Target, the Veg protein from Weissella: MPLELNEIKQQLDDHLGQQITLVTHESRHRTIEHQAIVRETFPAVFVLDLEQTGHEFDRASFSYTDILTENIEITFS

Starting binder, a nanobody (VHH) numbered sequentially along its chain: QVQLVESGGGLVQAGGSLRLSCAASGITLSDYFTGWYRQAPGKERELVAGIPRFSDETYYADSVKGRFTISRDNAKNTVYLQMNSLKPEDTAVYYCAANDPSYYAKTYWGQGTQVTVSS

The predicted pose of the binder on its target:
């Protein structure tokens, strides 16, 4: 596993159960911010609960590679 | 409209095998993170196996490694979960899911198929 992937996983591990911001792209110049809770972290994959309308959450899985390729961005706050 | 339809669940004795199938329409599975989740009574839904978008790599939860195999047939737009050496703790409703990390990060869910493993 590349060192950068290990660092990304470590940051998510440190935020298990905590709220983060997931940023996705609608287009090259338009982004969408999602409030999310880190639910599971695995060696290559992580699972988030993404806040939907109101108090509802929807569970989604992502690869850490999606962060490395900048298909998604995560902000730890 | 997007539909994911699971099949292949049922009752099986411990040590047995089942193969789950999930046929998709309205989306192309290879463009999505495709995976299987399960939910046992009183527990939260957990990811069991997955195939990230843009990848031939497969992911497995530690509890199923070496026993379960996920595969995708792109010509049939179908994802499979081969479940071997089943244990009573594998008893759950299994859900096929696909999510796109772009746009609204939406997850499409199947209706679920029950797997019951008796001792």
């Amino acid at each position: 596993m590349p060192l950068e992937l290990n660092e990304i996983k470590q940051q998510l591990d440190d935020h298990l159960g905590q709220q983060i911001t997931l940023v996705t792209h609608e287009s090259r110049h338009r982004t969408i911010e999602h409030q999310a809770i880190v639910r599971e972290t695995f060696p290559a994959v992580f699972v988030l609960d993404l806040e939907q309308t109101g108090h509802e959450f929807d569970r989604a899985s992502f690869s850490y590679t999606d962060i490395l390729t900048e298909n998604i961005e995560i902000t730890f706050s | 409209q997007v539909q994911l339809v699971e099949s292949g669940g049922g009752l099986v004795q411990a040590g047995g095998s089942l193969r789950l199938s999930c046929a998709a329409s309205g989306i192309t599975l290879s463009d999505y993170f495709t995976g299987w989740y399960r939910q046992a009574p009183g527990k939260e839904r957990e990811l069991v196996a997955g195939i990230p978008r843009f990848s031939d790599e497969t992911y497995y939860a530690d509890s199923v490694k070496g026993r379960f195999t996920i595969s995708r047939d792109n010509a049939k737009n179908t994802v499979y979960l081969q479940m071997n050496s089943l244990k009573p703790e594998d008893t759950a409703v299994y859900y096929c899911a696909a999510n796109d990390p772009s746009y609204y990060a939406k997850t499409y869910w199947g209706q679920g198929t029950q797997v019951t493993v008796s001792s």

The site centres on the target strand from D58 to S63. Target F42, V45 and V47 flank it on one side, target T24, H25, E26 and I32 on the other, and a helix carrying D66 follows it. The binder uses all three CDRs and its framework, where Y37, E44, R45 and W109 gather around target R59.

All structures and outcomes here come from computational prediction, not laboratory measurement. Each variant is built on and compared with the incumbent, the best design so far.

## Variant 1

Y59R+Y103R+Y104E+A105P replaces three tyrosines and a peripheral alanine. Y59 rests on target F42 and V45, Y103 runs along target T24 to E26, and Y104 meets target I32. The modelled interface deteriorates, and no reliable pose emerges. Exchanging aromatic packing for charge may contribute.

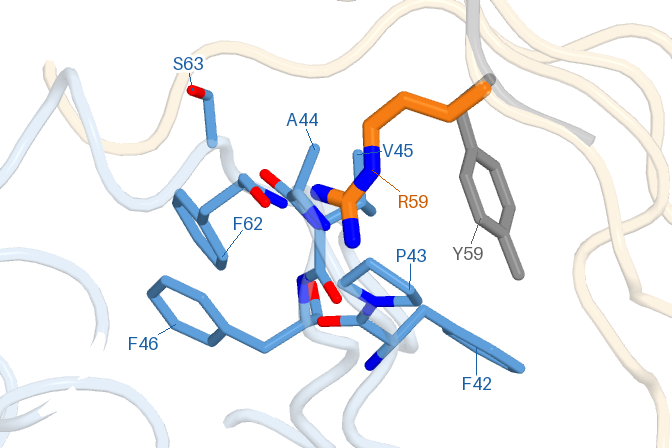
Y59R, overlaid on the incumbent's pose near target F42 and V45, with the old side chain gray, the new one orange and target residues blue. Here and below, any dashes link polar atoms that lie close in one sampled model; the text goes by what most predictions agree on, which may be fewer bonds.

## Variant 2

In F33R+S102R+Y104M+T107S, the original F33 covers target V45, S61 and F62, and S102 grazes target T24 and H25. Y104 contacts target I32, while T107 hydrogen-bonds to the backbone of target R59. The result is a predicted loss, with placement uncertain. Arginine may suit the largely nonpolar patch under position 33 poorly.

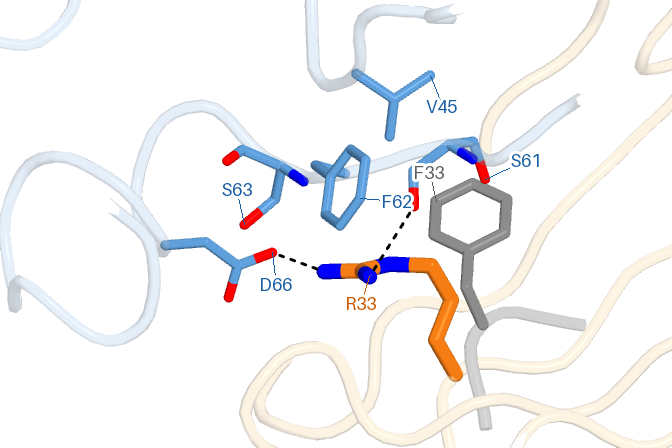
F33R beside target V45, S61, F62 and D66.

## Variant 3

N99M+A105R alters N99, which lies against target A60 and hydrogen-bonds to the backbone of target S61, and A105, which skims target L22, T24, H34 and L50. The modelled interaction gets weaker. New contacts are unresolved, but methionine cannot reproduce the amide's hydrogen bond, and arginine may crowd its neighbours.

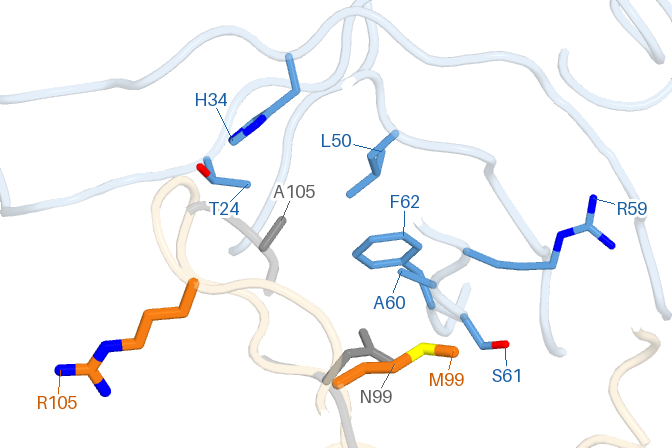
N99M+A105R, overlaid on the incumbent's pose near target L50, A60 and S61.

## Variant 4

F33R+P101I changes two residues that both lean on target F62. A predicted loss follows, without a dependable pose. Its shared substitution with variant 2 casts suspicion on F33R, though neither variant isolates it.

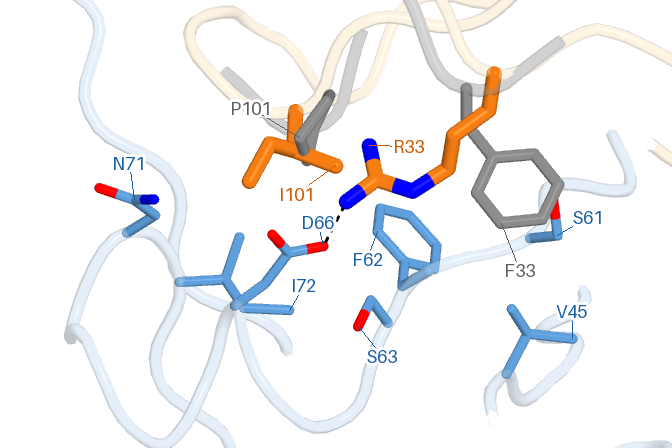
F33R+P101I around target F62, D66 and N71.

## Variant 5

P52S+T107V replaces the proline against target S63 and the threonine bonded to the backbone of target R59. The modelled interface deteriorates, leaving the binder's position unclear. Valine keeps threonine's shape without its hydroxyl, so a lost hydrogen bond is plausible.

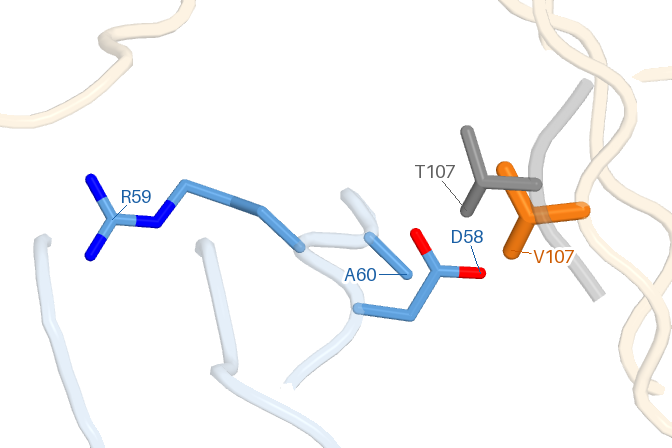
T107V beside target D58, R59 and A60.

## Variant 6

F33H+P52V+P101I+Y104L changes the residues covering target V45 and S61 to S63, along with the tyrosine on target I32. The modelled interface improves greatly, and this variant becomes the incumbent.

H33 lies along target S61 to S63 and hydrogen-bonds to target D66, while I101 reaches beyond target F62 to D66 and N71. V52 and L104 make only light contact. Binder N99 gains packing and a further hydrogen bond with target S61, as binder Y37 loses its bond to that side chain. The gain plausibly reflects a ring that also bonds to an acid, together with wider aliphatic coverage, but individual contributions cannot be separated.

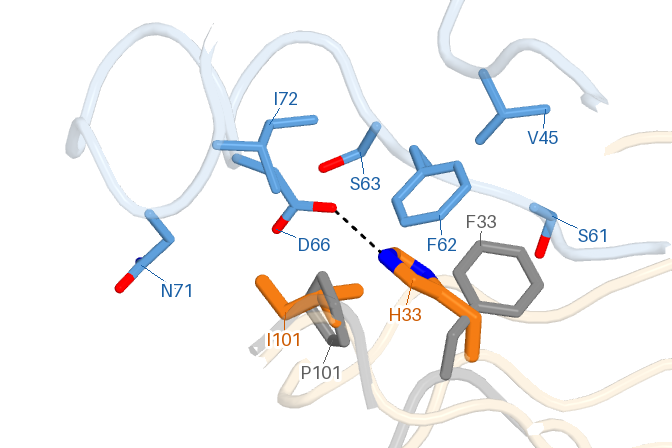
F33H+P101I with target S61, F62, D66 and N71.

## Variant 7

H33P+D100F replaces the histidine bonded to target D66 and an aspartate that brushes target F62. The predicted loss is large, and no trustworthy pose results. Proline cannot donate histidine's hydrogen bond and may distort CDR1.

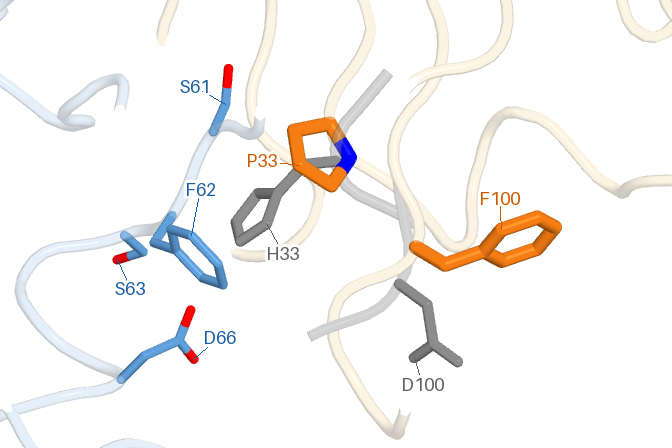
H33P+D100F near target F62 and D66.

## Variant 8

H33Y+N99L alters the binder's hydrogen-bond partners for target D66 and S61. The modelled interaction gets much weaker. Although the geometry is undetermined, leucine lacks a polar group, and tyrosine may be too long to replace histidine.

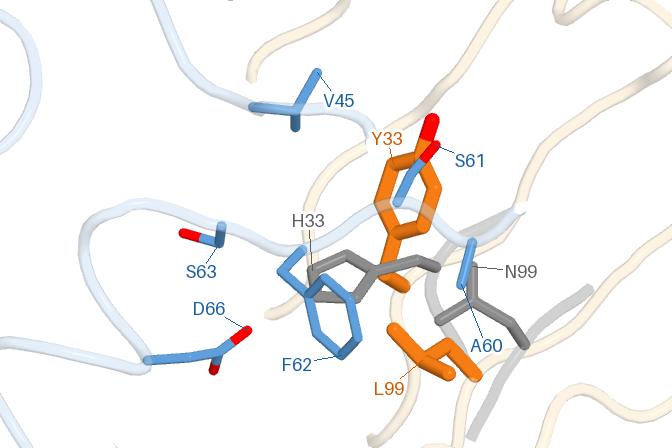
H33Y+N99L near target A60, S61 and D66.

## Variant 9

V52I+N99G+I101L+S102Y changes the lightly engaged V52 and S102, plus N99 on target A60 and S61, and I101 on target F62, D66 and N71. The modelled interface deteriorates sharply, with no settled pose. Glycine removes the amide and may loosen CDR3.

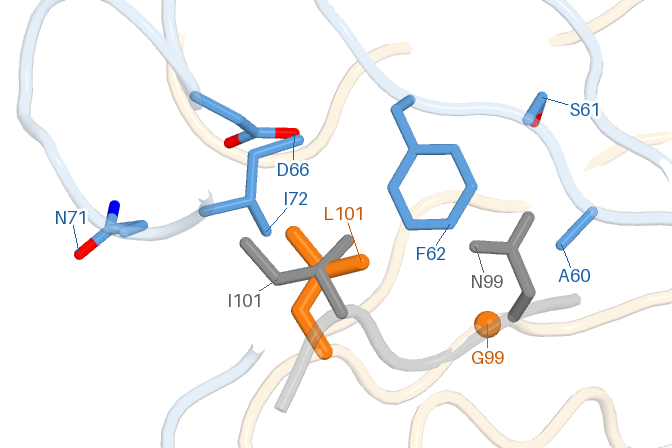
N99G+I101L beside target S61, F62 and N71.

## Variant 10

R53E+E57A+N99K+L104T affects R53, salt-bridged to target D66, and N99, bonded to target S61. E57 and L104 touch the target only lightly. A large predicted loss results. Contacts cannot be assigned, but repulsion between E53 and target D66, or a poorly accommodated K99, could be responsible.

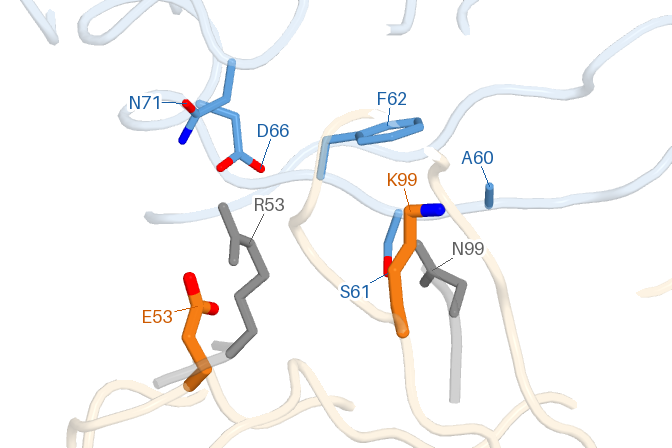
R53E+N99K near target S61, F62 and D66.

## Variant 11

R53L+Y59M replaces the arginine paired with target D66 and the tyrosine over target F42 and V45. The modelled interaction gets stronger, and both substitutions pass into the new incumbent.

M59 retains the contacts with target F42 and V45, whereas L53 has no consistent partner. Binder N99 loses its packing against target S61 but stays hydrogen-bonded to it. Flexible methionine may fit the hydrophobic patch better, although the contacts do not clearly explain the gain. The salt bridge appears dispensable here.

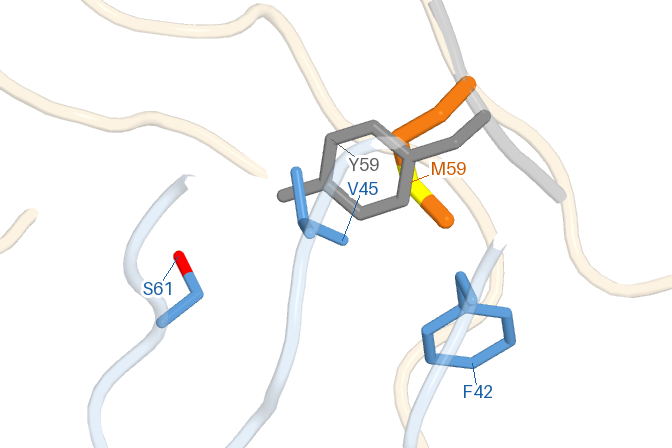
Y59M with target F42, V45 and S61.

## Variant 12

V52G+S102H+A105T+T107V alters the marginal V52 and S102, along with A105, now against target F62, and T107, bonded to target D58 and R59. The modelled interface deteriorates markedly and has no reliable arrangement. As in variant 5, losing the T107 hydroxyl may matter, as may added bulk at 105.

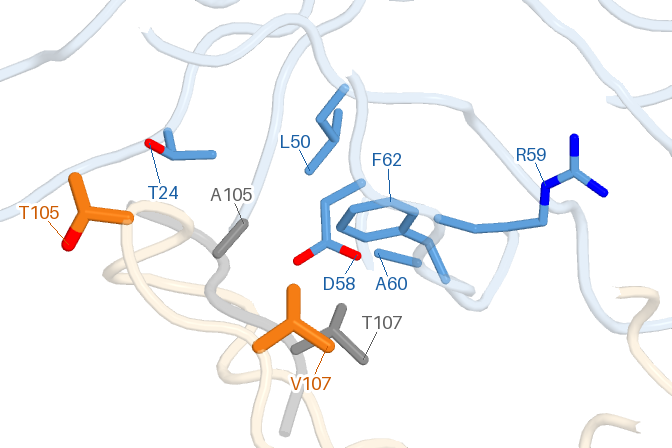
A105T+T107V near target D58, R59 and F62.

## Variant 13

H33Y+F54L+I101R+Y103S changes H33 and I101, both contacting target F62 and D66, and F54, which grazes target D66 and N71. Y103 lies on target E26 and I32, its backbone bonded to target T24, H25 and H34. The predicted loss is large. No clear pose emerges, but serine probably forfeits the ring's packing, and arginine may sit poorly on target F62.

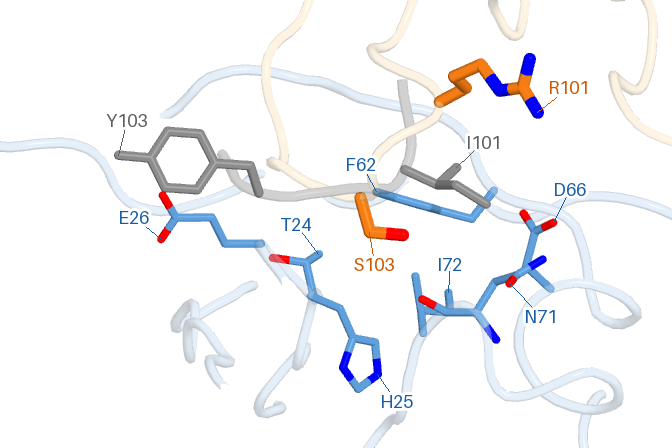
I101R+Y103S, overlaid on the incumbent's pose near target E26, F62 and D66.

## Variant 14

H33I+I101L+S102T+Y103K again changes the residues over target F62 and those alongside target T24 to E26. The modelled interaction weakens greatly, leaving contacts undefined. Loss of histidine's bond to target D66 and of the aromatic ring at 103 are both candidate causes.

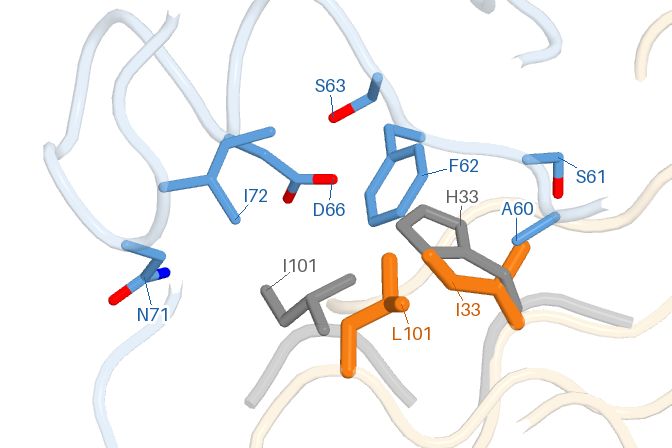
H33I+I101L, overlaid on the incumbent's pose near target F62, D66 and N71.

## Variant 15

D100Y+I101Y+S102V+T107D replaces the loosely contacting D100 and S102, together with I101 on target F62 and T107 beside target D58 and R59. A large predicted loss follows, with placement unresolved. Tyrosine may be too bulky at 101, and D107 may repel target D58.

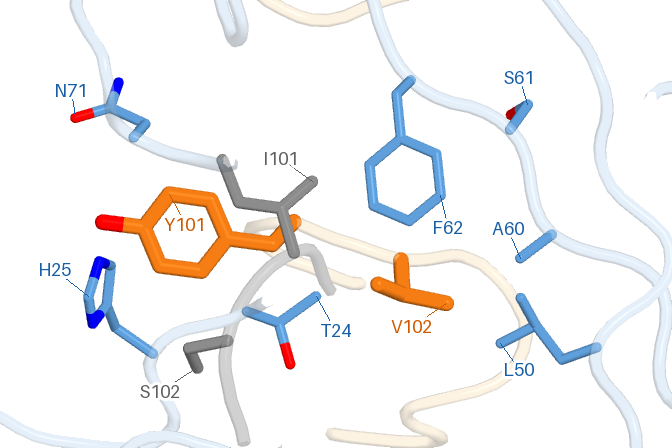
I101Y+S102V near target T24, H25, F62 and N71.

## Variant 16

In E57D+N99H+S102G+A105Y, the closely engaged residues are N99, bonded to target S61, and A105, against target F62; the others make glancing contact. The modelled interface deteriorates severely and yields no dependable pose. Rings at 99 and 105 may overfill the space over the central strand.

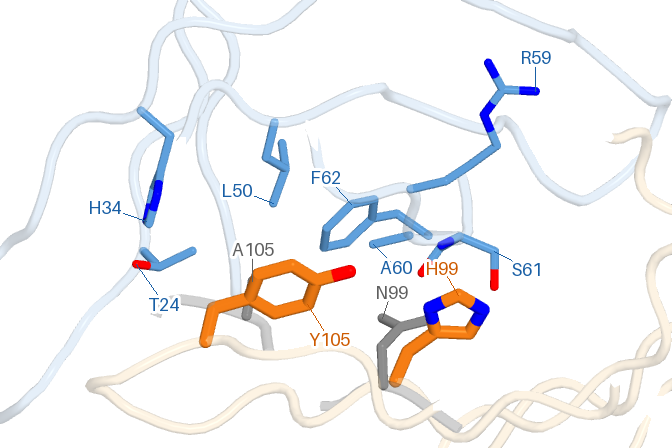
N99H+A105Y, overlaid on the incumbent's pose near target L50, S61 and F62.

## Variant 17

V52L+Y103T+A105S+T107D alters V52, which skims target V45 and S63, and CDR3 residues contacting target E26, I32, F62, D58 and R59. The modelled interaction becomes far weaker. The pose is uncertain, but a smaller residue at 103 and an acid near target D58 are plausible liabilities.

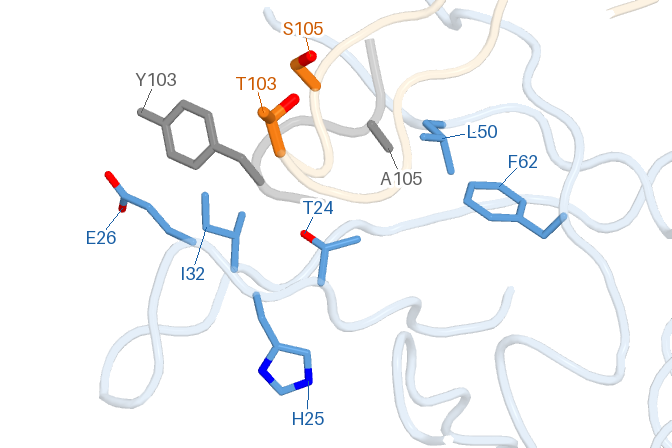
Y103T+A105S, overlaid on the incumbent's pose near target E26, I32 and F62.

## Variant 18

H33N+M59Y+L104Y+K106Q restores two starting tyrosines and replaces the histidine on target S61, F62 and D66. M59 covers target F42 and V45, L104 brushes target I32, H34 and L50, and K106 grazes target D58. The predicted loss is large.

N33 bonds to the backbone of target S61 but gives up target F62 and D66. Y59 keeps target V45 and bonds to target S61, losing F42, while Y104 rests on target I32. Q106 has no stable contact, and binder T107 loses its backbone bond to target D58. The new contacts apparently fail to compensate for those lost.

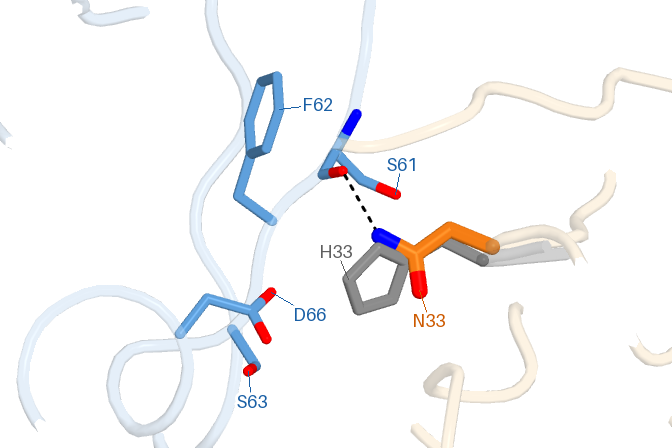
H33N beside target S61, F62, S63 and D66.

## The best design and what the predictions favor

Variant 11 is the best overall, carrying F33H+P52V+R53L+Y59M+P101I+Y104L. It shows a large predicted gain over the start, and its interface is modelled with confidence.

Final sequence: QVQLVESGGGLVQAGGSLRLSCAASGITLSDYHTGWYRQAPGKERELVAGIVLFSDETMYADSVKGRFTISRDNAKNTVYLQMNSLKPEDTAVYYCAANDISYLAKTYWGQGTQVTVSS

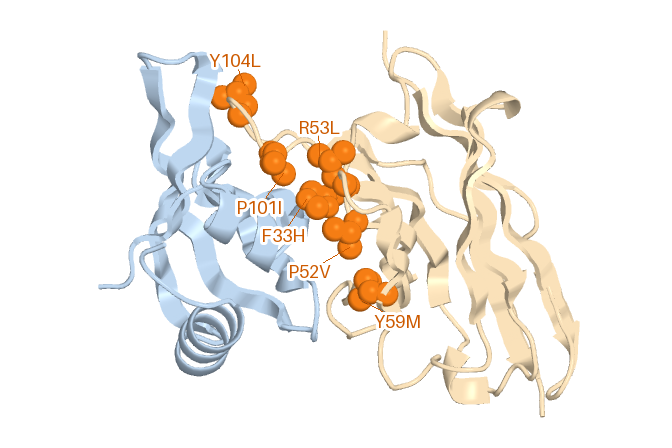
The final complex, with the target pale blue, the binder pale orange and side chains that differ from the start as orange spheres.

Every variant combines substitutions, so preferences at single positions remain inferences. The predictions favor a binder that hydrogen-bonds along the target's central strand, with an amide at 99 for target S61 and threonine at 107 for target D58 and R59. Framework Y37, E44, R45 and W109 surround target R59, although alternatives there are untested.

Around target F62, they favor histidine at 33, which both packs and bonds to target D66, a branched aliphatic isoleucine at 101 and a small alanine at 105. On the flanks, they favor an aromatic residue at 103 over target E26 and I32, and a flexible hydrophobe at 59 over target F42 and V45. A salt bridge from position 53 appears unnecessary. The changes to avoid, judging by the predicted losses they accompany, are replacing H33, N99, Y103 or T107, enlarging A105 and placing arginine against target F62.